Engineer: The target is a DUF4911 domain-containing protein from Humidesulfovibrio, possibly just one domain of it. The site lies mostly along its strands, and the binder is an antibody Fv, numbered sequentially along each chain.

Target sequence: MRSVRMYVRLPRAQVALFRFLLEACEGLALFTSLGSDADGREVLCLRCAPGAEAELRAFLSRARGECGAEMLGCGERCAAPARR

Starting design: VH: EVQLQESGPSLVKPSQTLSLTCSVTGDSVTSGWRSWIRKFPGNKLEYMGYIFPSGRTFYHPSLKSRISITRDTSKNQHYLQLSSVTTEDTATYYCANSGGRYWGEGTLVTVSA VL: DIVLTQSPATLSVTPGDSVSLSCRASQSVGNDLHWYQQKSHESPRLLIKYANKLLSGIPSRFSGSGSGTDFTLSINSVETEDFGMYFCQQDRNLPFTFGGGTKLEIK

Computed backbone of the complex, before any changes:
Amino acid sequence: MRSVRMYVRLPRAQVALFRFLLEACEGLALFTSLGSDADGREVLCLRCAPGAEAELRAFLSRARGECGAEMLGCGERCAAPARR
Amino acid sequence: EVQLQESGPSLVKPSQTLSLTCSVTGDSVTSGWRSWIRKFPGNKLEYMGYIFPSGRTFYHPSLKSRISITRDTSKNQHYLQLSSVTTEDTATYYCANSGGRYWGEGTLVTVSA
Amino acid sequence: DIVLTQSPATLSVTPGDSVSLSCRASQSVGNDLHWYQQKSHESPRLLIKYANKLLSGIPSRFSGSGSGTDFTLSINSVETEDFGMYFCQQDRNLPFTFGGGTKLEIK
Repeated sequence: MRSVRMYVRLPRAQVALFRFLLEACEGLALFTSLGSDADGREVLCLRCAPGAEAELRAFLSRARGECGAEMLGCGERCAAPARR
Repeated sequence: EVQLQESGPSLVKPSQTLSLTCSVTGDSVTSGWRSWIRKFPGNKLEYMGYIFPSGRTFYHPSLKSRISITRDTSKNQHYLQLSSVTTEDTATYYCANSGGRYWGEGTLVTVSA
Repeated sequence: DIVLTQSPATLSVTPGDSVSLSCRASQSVGNDLHWYQQKSHESPRLLIKYANKLLSGIPSRFSGSGSGTDFTLSINSVETEDFGMYFCQQDRNLPFTFGGGTKLEIK
């Protein structure tokens, strides 16, 4: 089963808070720091199981307000499942 | 003083691999992400892809099957390879830093039979 | 991909005129919209970051405004050195994209 990847950017100073909030979500996703840009904005690659994508998006919506986290885009299977 | 300079061939035949080098001076190749941008005839600019400080890459979806961006931190260089080129890949190729303040001079690459 | 639509495609003016160049995004980019100038035979030159932050060394006749989807680059009293191409660029969403450009040319 392939993981879902999301790219998120936030102020580097807020990465510790973002990690704390994500860890409180009981293994919702893992992240890897890709590094900062010249303006101190850190880029993270988050990975989750496909079944967790909707929950991860809800988490990211809350994290936008708390940490300034902005979703830059996603790799595979980032769209919500189509309704049938 | 930060400077970026592209180098590589100016003429490539269709189906070959285009290979370019960006040499960075005055800054570390890992201080921020590095990008390759190309400008087509008609003034259209396209980000081709990025290499992040971690060494991970992101490629434009339309190029994902043909593009490779790598680096050599000991030489302070990063590289572009674009395989299976066609005449539609004719463009001026630039390397740039993540902040957009520093660009190479650009190198015109013509793909012609 | 976020499409940035610049208008007009070409703007012909006399030195001393004041002009406005438009950039419209297909979805919100917040303030993650940047402006570049590119003169013939030169690399792009960053003028403005984050919609309205003028870079050091750029003449004060340049200014930027807007947020979300509608952005404007303004040049008060165009000088002969200002003729060339102007591009907007967004770094809110991957892949990052450029607008199609506006050519500022002498009338």

How do they meet?

Analyst: All structures and binding outcomes here are computed, and none is measured. The heavy-chain loops cover target Tyr7, Val43 and the stretch from Leu34 to Ala38. Light-chain Asp32 and Asp91 pair with target Arg9 and Arg41, while light-chain CDR-L3 lies against target Glu70 and Leu72. Each candidate is compared with the parent, the best design so far.

Engineer: What comes of heavy-chain p.Phe52Glu, p.Pro53Thr and p.Phe58Thr, in CDR-H2?

Analyst: A large predicted loss. The original residues rest on target Leu34, Gly35 and Tyr7 respectively, and the candidate has no reliable pose. Polar replacements probably suit this largely hydrophobic patch poorly, though their effects cannot be separated.

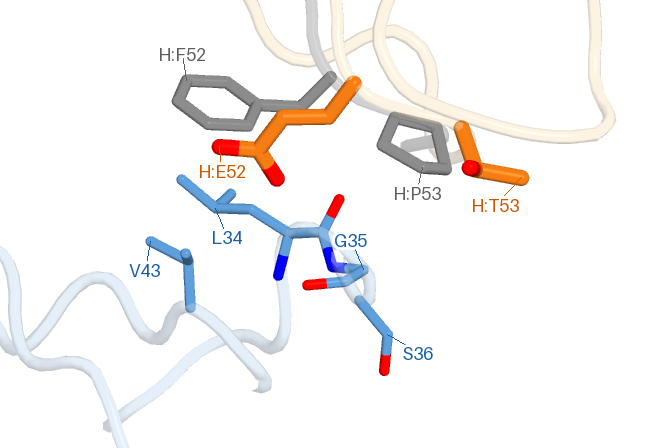
Heavy-chain p.Pro53Thr and p.Phe52Glu overlaid on the parent's pose near target Leu34, Gly35 and Val43, with old side chains gray, new ones orange and target residues blue. The close-ups each come from a single predicted structure, whose polar contacts are dashed; the text follows the consensus of the predictions, so the two can differ.

Engineer: And light-chain p.Phe96Ser, in CDR-L3?

Analyst: That gives a predicted loss. The phenylalanine only grazes target Arg9, yet with serine the binder cannot be placed confidently. So faint a contact explains little; the ring may support the surrounding loops.

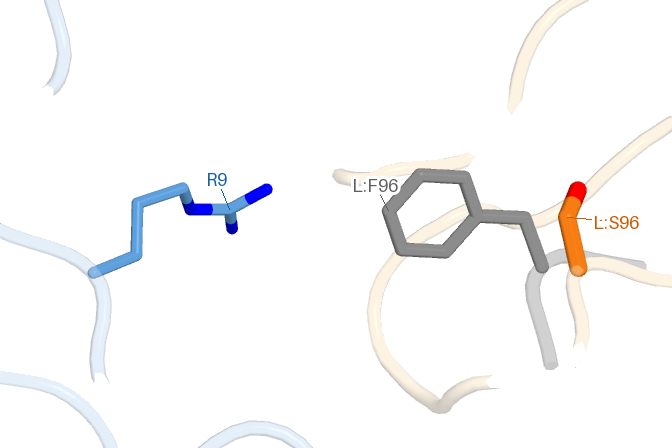
Light-chain p.Phe96Ser beside target Arg9.

Engineer: How about heavy-chain p.Gly32Phe in CDR-H1 and p.Ser54Gly in CDR-H2, with light-chain p.Arg92Gln in CDR-L3?

Analyst: The predicted loss is large. In the parent, heavy-chain Gly32 brushes target Ser36, heavy-chain Ser54 shares a backbone hydrogen bond with target Leu34, and light-chain Arg92 forms a salt bridge with target Glu70. The candidate's pose is uncertain. Added bulk, a looser loop or the missing charge could each contribute.

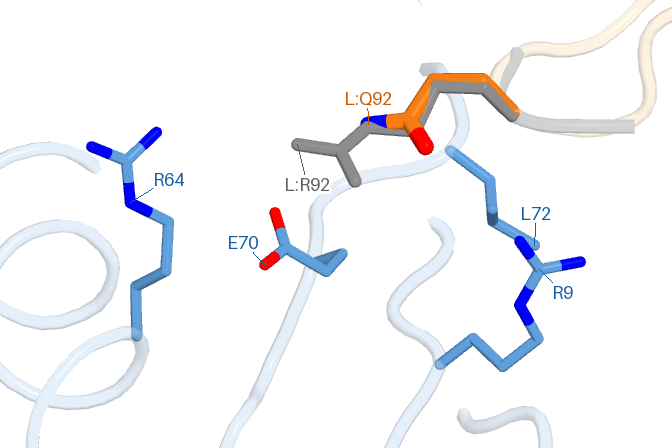
Light-chain p.Arg92Gln overlaid on the parent's pose near target Arg64, Glu70 and Leu72.

Engineer: What does light-chain p.Arg92Tyr do alone?

Analyst: It brings a large predicted loss, with no dependable pose. Arginine lies against target Glu70 and pairs with its charge, a pairing that neutral tyrosine cannot supply. That attraction seems to outweigh any repulsion from nearby target Arg64.

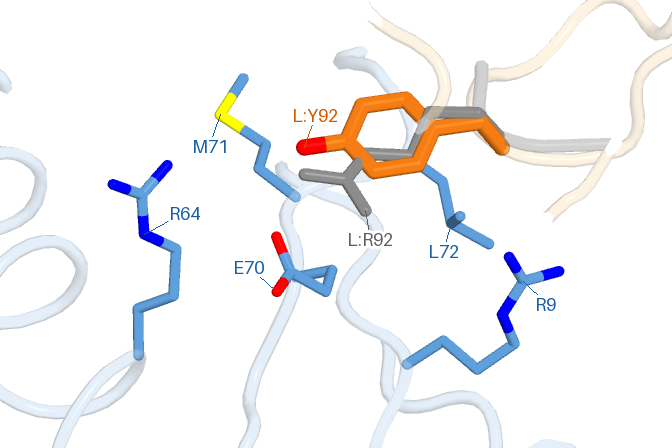
Light-chain p.Arg92Tyr overlaid on the parent's pose near target Arg64, Glu70 and Met71.

Engineer: Suppose light-chain p.Arg92Tyr comes with p.Tyr50Leu, in CDR-L2.

Analyst: Again a large loss is predicted, and the placement is unresolved. Light-chain Tyr50 touches and hydrogen-bonds to target Asp39 and Arg41, and a leucine side chain cannot make such bonds. Since p.Arg92Tyr is so costly alone, the leucine's share is unknown.

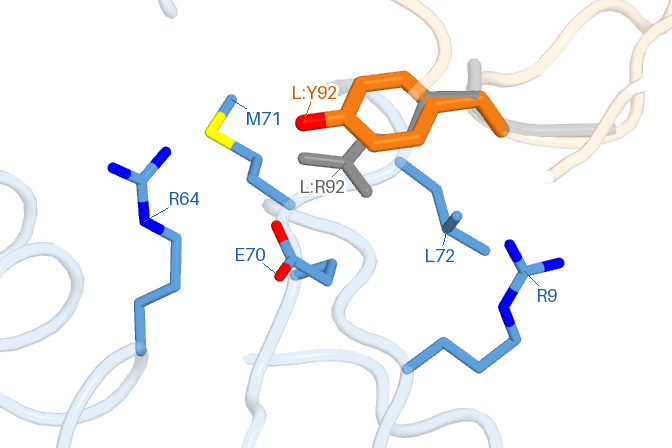
Light-chain p.Arg92Tyr from this pair, overlaid on the parent's pose near target Arg9, Arg64 and Glu70.

Engineer: What about heavy-chain p.Trp33Tyr, in CDR-H1?

Analyst: A predicted gain, and this candidate becomes the parent. Tryptophan covers target Asp37 and Val43, while the smaller tyrosine keeps only Asp37. Elsewhere, heavy-chain Arg56 gains a hydrogen bond to target Tyr7, and heavy-chain Phe58 reaches target Leu34 and Ala79, although light-chain Leu94 loses its contact with target Tyr7 and backbone bond to Leu72. The smaller ring may let CDR-H2 settle closer.

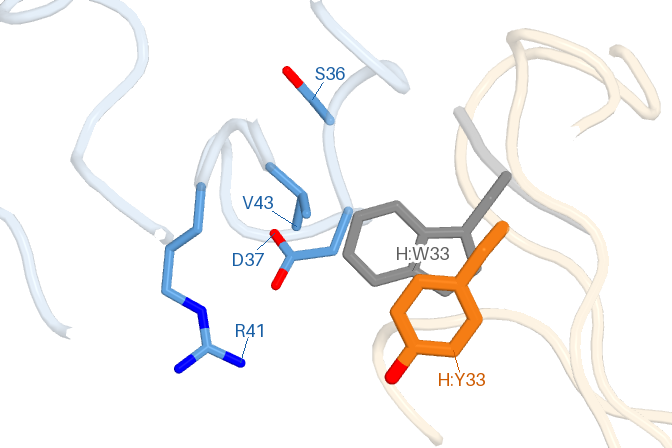
Heavy-chain p.Trp33Tyr beside target Ser36, Asp37, Arg41 and Val43.

Engineer: How do heavy-chain p.Arg56Tyr and p.Phe58Met in CDR-H2 fare with p.Gly99Ser in CDR-H3?

Analyst: They yield a predicted gain, and all three pass into the parent. Heavy-chain Tyr56 keeps arginine's hydrogen bond to target Tyr7 and contact with Leu34, adds packing against Tyr7, and hydrogen-bonds to target Arg5, where two positive charges previously sat close. Heavy-chain Met58 retains target Tyr7 but gives up Leu34 and Ala79, and heavy-chain Ser99 only skims target Ala38 and Asp39. Heavy-chain Ser54 also adds a bond to the backbone of target Leu34. Trading repulsion for a hydrogen bond plausibly helps, but no edit is isolated.

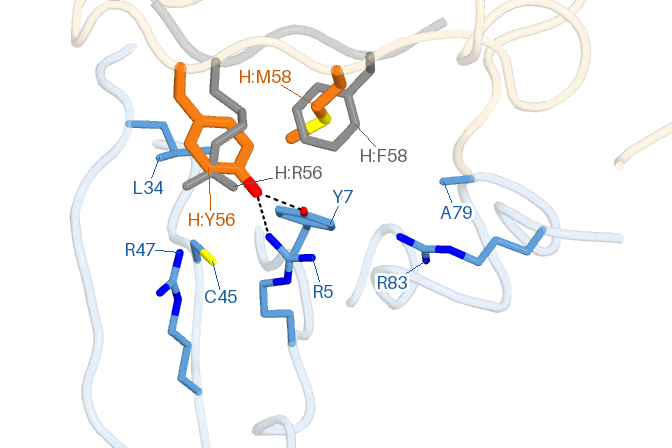
Heavy-chain p.Arg56Tyr and p.Phe58Met beside target Arg5, Tyr7, Leu34 and Ala79.

Engineer: And light-chain p.Leu94Asp, in CDR-L3?

Analyst: The result is a large predicted loss. In the current parent, the leucine nestles against target Tyr7 and Leu72 and again has its backbone bond to Leu72. Aspartate gives these up and meets target Cys74 instead. A charged group is probably costly to bury on this patch.

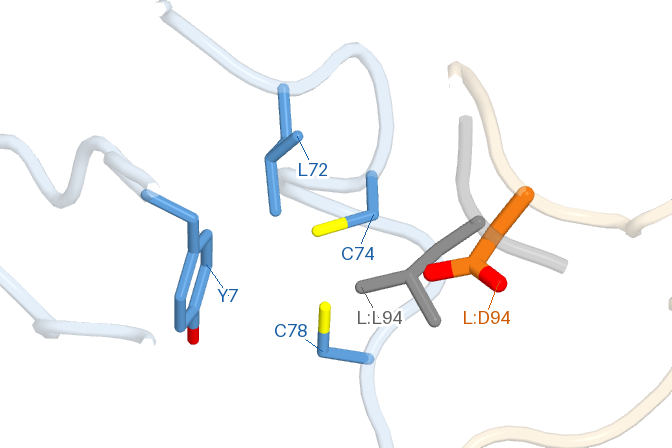
Light-chain p.Leu94Asp beside target Tyr7, Leu72 and Cys74.

Engineer: What happens with light-chain p.Tyr50Lys?

Analyst: A loss is predicted. Tyrosine's hydrogen bonds to target Asp39 and Arg41 disappear, along with its packing against Arg41. Lysine puts a positive charge beside that arginine, which likely adds repulsion. Light-chain Arg92 also loses its packing against target Glu70.

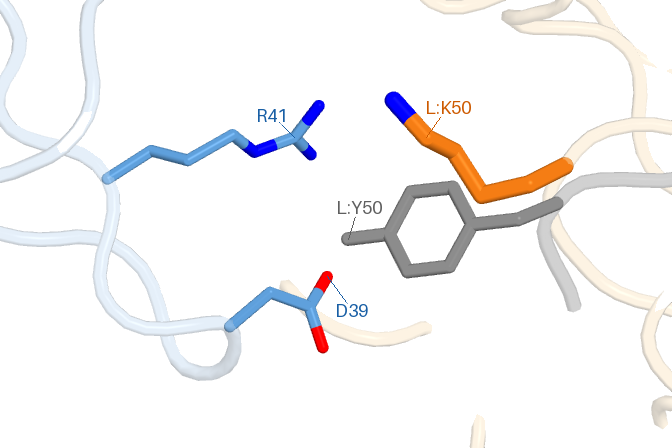
Light-chain p.Tyr50Lys beside target Asp39 and Arg41.

Engineer: Take heavy-chain p.Phe52Glu and p.Pro53Phe, with p.Ser98Gly in CDR-H3.

Analyst: That candidate shows a large predicted loss and has no trustworthy pose. In the parent, heavy-chain Phe52 covers target Leu34 and Val43, heavy-chain Pro53 sits on target Gly35, and heavy-chain Ser98 touches target Asp37 and bonds to the backbone of Ala38. Both candidates carrying p.Phe52Glu fare badly, suggesting that charge is unwelcome there, but each includes other edits.

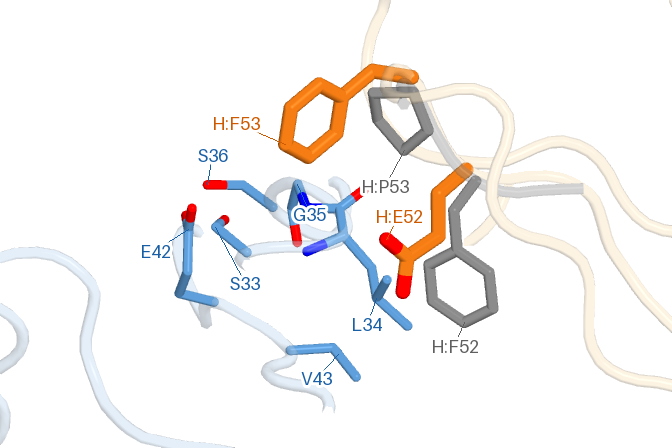
Heavy-chain p.Pro53Phe and p.Phe52Glu overlaid on the parent's pose near target Leu34, Gly35 and Val43.

Engineer: How does light-chain p.Tyr50Gln compare with the parent?

Analyst: It is a predicted loss. Glutamine hardly reaches target Arg41 and reproduces neither of tyrosine's hydrogen bonds, and heavy-chain Tyr56 loses its bond to target Arg5. Because this neutral replacement also falls short, repulsion is unlikely to be the whole story for lysine. The ring probably both packs and holds its hydroxyl in place.

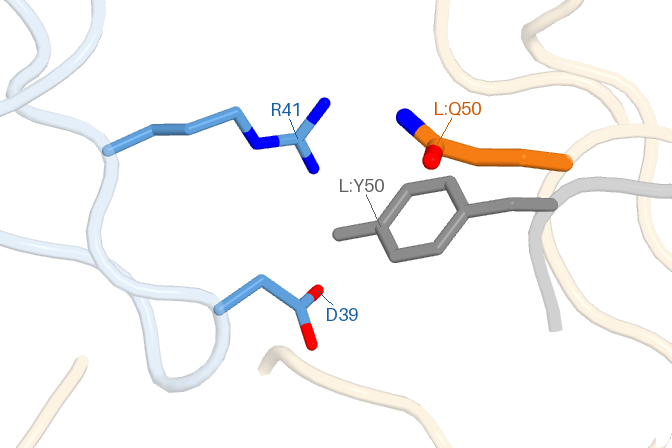
Light-chain p.Tyr50Gln beside target Asp39 and Arg41.

Engineer: What of light-chain p.Asp91Glu with p.Phe96Asp, both in CDR-L3?

Analyst: Together they give a large predicted loss, and the pose shifts. Light-chain Asp91 forms salt bridges with target Arg9 and Arg41, whereas the longer glutamate merely brushes target Arg5 and Tyr7. Light-chain Asp96 finds no stable partner, and heavy-chain Tyr56 leaves target Tyr7. Negative charge apparently needs precise placement here, though removing the ring, already costly with serine, could also be responsible.

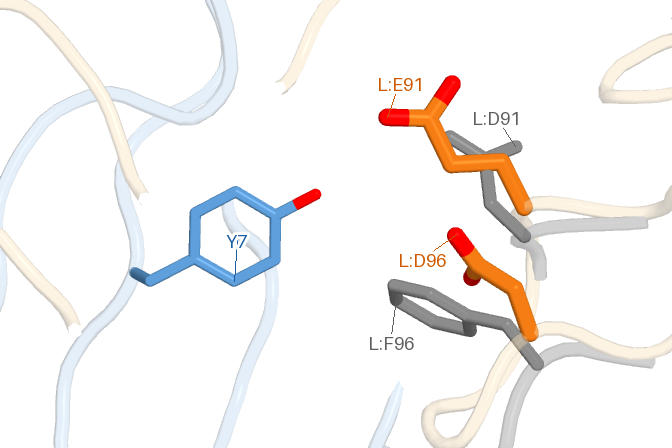
Light-chain p.Asp91Glu and p.Phe96Asp near target Tyr7, with the parent overlaid on the new pose.

Engineer: And light-chain p.Leu94Phe?

Analyst: This comes out as a predicted loss. Phenylalanine keeps target Leu72 and adds Cys74, but leaves Tyr7, and its backbone bond moves from target Leu72 to Gly73. Staying hydrophobic seems to cost less than adding charge, but the larger ring may displace the loop.

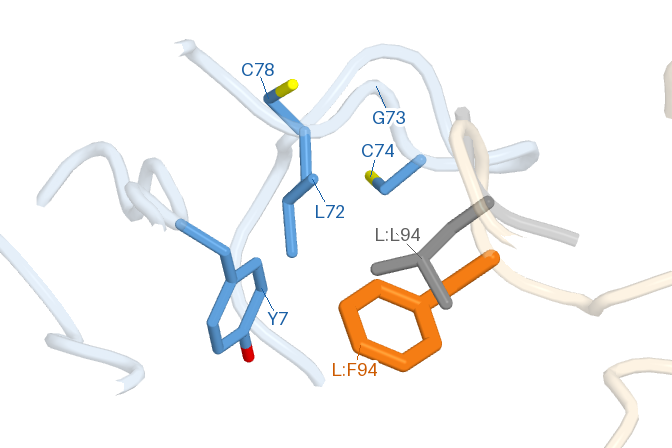
Light-chain p.Leu94Phe beside target Tyr7, Leu72, Gly73 and Cys74.

Engineer: What about light-chain p.Leu94Gln?

Analyst: Here the predicted loss is large. Like aspartate, glutamine lies against target Cys74 and abandons Tyr7, Leu72 and the backbone bond. A new contact between heavy-chain Tyr56 and target Pro81 does not compensate. Even uncharged polarity appears unsuitable, so the three replacements point to both leucine's hydrophobicity and its shape.

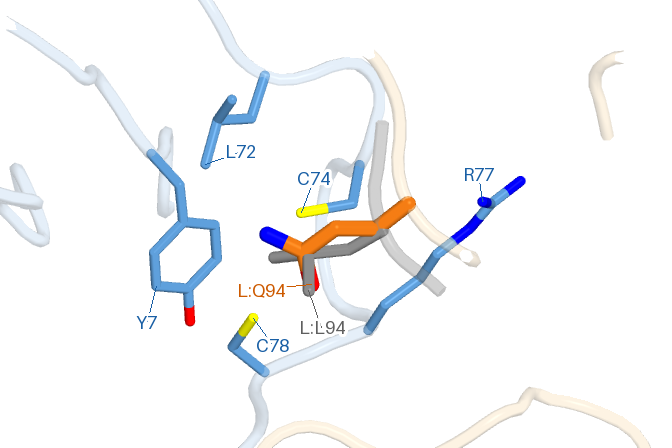
Light-chain p.Leu94Gln beside target Tyr7, Leu72 and Cys74.

Engineer: How does heavy-chain p.Tyr56Ile fare?

Analyst: It produces a large predicted loss and a different pose. Tyrosine bonds to target Arg5 and Tyr7 while resting on Tyr7 and Leu34; isoleucine ends up against target Arg9 and Leu72. With neither a flat ring nor a hydroxyl, it probably cannot anchor the original arrangement.

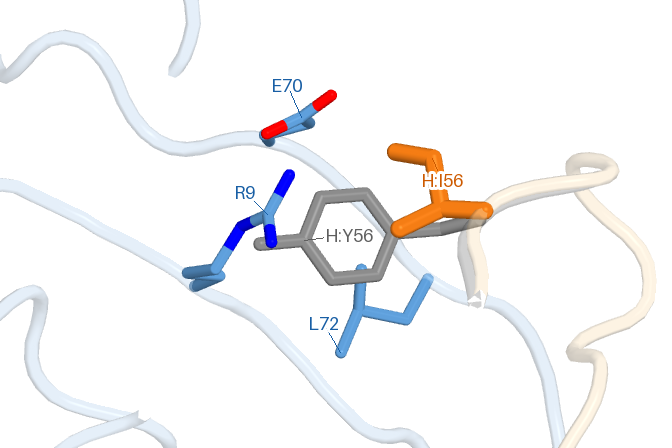
Heavy-chain p.Tyr56Ile near target Arg9, Glu70 and Leu72, with the parent overlaid on the new pose.

Engineer: Consider heavy-chain p.Gly32His in CDR-H1 with light-chain p.Asn93Arg in CDR-L3.

Analyst: The pair gives a predicted gain, and both edits join the parent. Glycine only skims target Ser36, Asp37 and Ala38, whereas histidine sits against the latter two. Arginine likewise turns asparagine's glancing contact with target Leu72 into packing, perhaps through its long hydrocarbon stem. Heavy-chain Tyr33 also gains a backbone hydrogen bond with target Ser36. Filling loose spots may explain the gain, but neither edit can be credited alone.

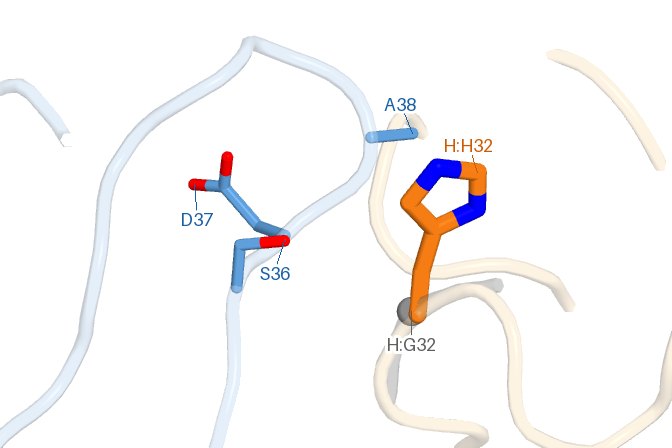
Heavy-chain p.Gly32His beside target Ser36, Asp37 and Ala38.

Engineer: What follows from heavy-chain p.Phe52Val and p.Tyr56Asn, with light-chain p.Asp32Gln in CDR-L1?

Analyst: A large predicted loss, with no clear placement. The heavy-chain edits remove two rings that cover target Leu34, Val43 and Tyr7, and the light-chain edit removes a charge paired with target Arg9 and Arg41. Packing and charge pairing probably both suffer, in unknown proportions.

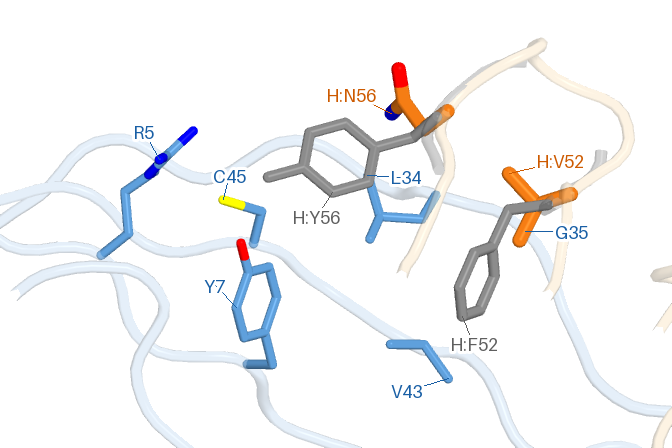
Heavy-chain p.Tyr56Asn and p.Phe52Val overlaid on the parent's pose near target Arg5, Tyr7, Leu34 and Val43.

Engineer: And heavy-chain p.Ser54Ile with p.Tyr56Val?

Analyst: The predicted loss is large, and the binder sits differently. Serine's hydrogen bonds to the backbone of target Leu34 go, as do tyrosine's to target Arg5 and Tyr7. Isoleucine instead meets target Glu70 and Leu72, and valine meets Arg9 and Leu72. This resembles heavy-chain p.Tyr56Ile, so losing the tyrosine may be enough; the serine's contribution remains unresolved.

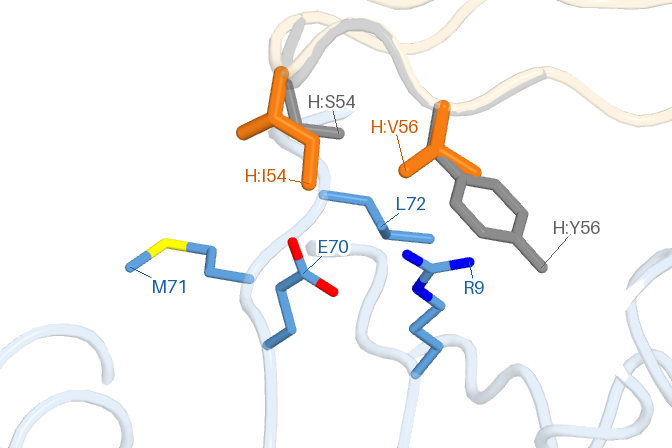
Heavy-chain p.Tyr56Val and p.Ser54Ile near target Arg9, Glu70 and Leu72, with the parent overlaid on the new pose.

Engineer: Which design is best overall?

Analyst: The one carrying heavy-chain p.Gly32His, p.Trp33Tyr, p.Arg56Tyr, p.Phe58Met and p.Gly99Ser, plus light-chain p.Asn93Arg. It shows a large predicted gain over the start, with a confidently modelled interface.

Its sequence is: VH: EVQLQESGPSLVKPSQTLSLTCSVTGDSVTSHYRSWIRKFPGNKLEYMGYIFPSGYTMYHPSLKSRISITRDTSKNQHYLQLSSVTTEDTATYYCANSSGRYWGEGTLVTVSA VL: DIVLTQSPATLSVTPGDSVSLSCRASQSVGNDLHWYQQKSHESPRLLIKYANKLLSGIPSRFSGSGSGTDFTLSINSVETEDFGMYFCQQDRRLPFTFGGGTKLEIK

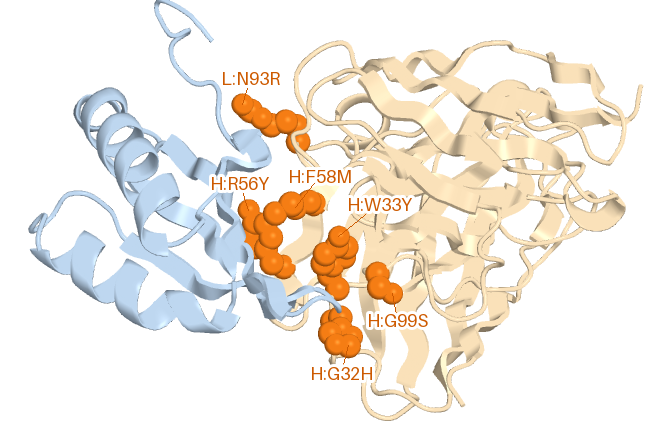
The whole final complex, with the target pale blue, the binder pale orange and side chains that differ from the start as orange spheres.

Engineer: What does this target want from a binder?

Analyst: The predictions favor hydrophobic cover over target Tyr7, Leu34, Val43 and Leu72, with well-placed polar partners alongside. Single edits give the clearest evidence: tyrosine at heavy-chain 56 and light-chain 50 for combined packing and hydrogen bonding, leucine at light-chain 94, arginine at light-chain 92 facing target Glu70, tyrosine over tryptophan at heavy-chain 33, and phenylalanine over serine at light-chain 96.

Combined edits give less certain support to heavy-chain Phe52, Pro53 and Ser54 along the target's strand, light-chain Asp32 and Asp91 opposite target Arg9 and Arg41, and the added packing of heavy-chain His32 and light-chain Arg93. The predictions favor avoiding polar replacements for leucine or phenylalanine on the hydrophobic patches, positive charges beside target arginines without an acidic partner, and small branched side chains in place of heavy-chain Tyr56.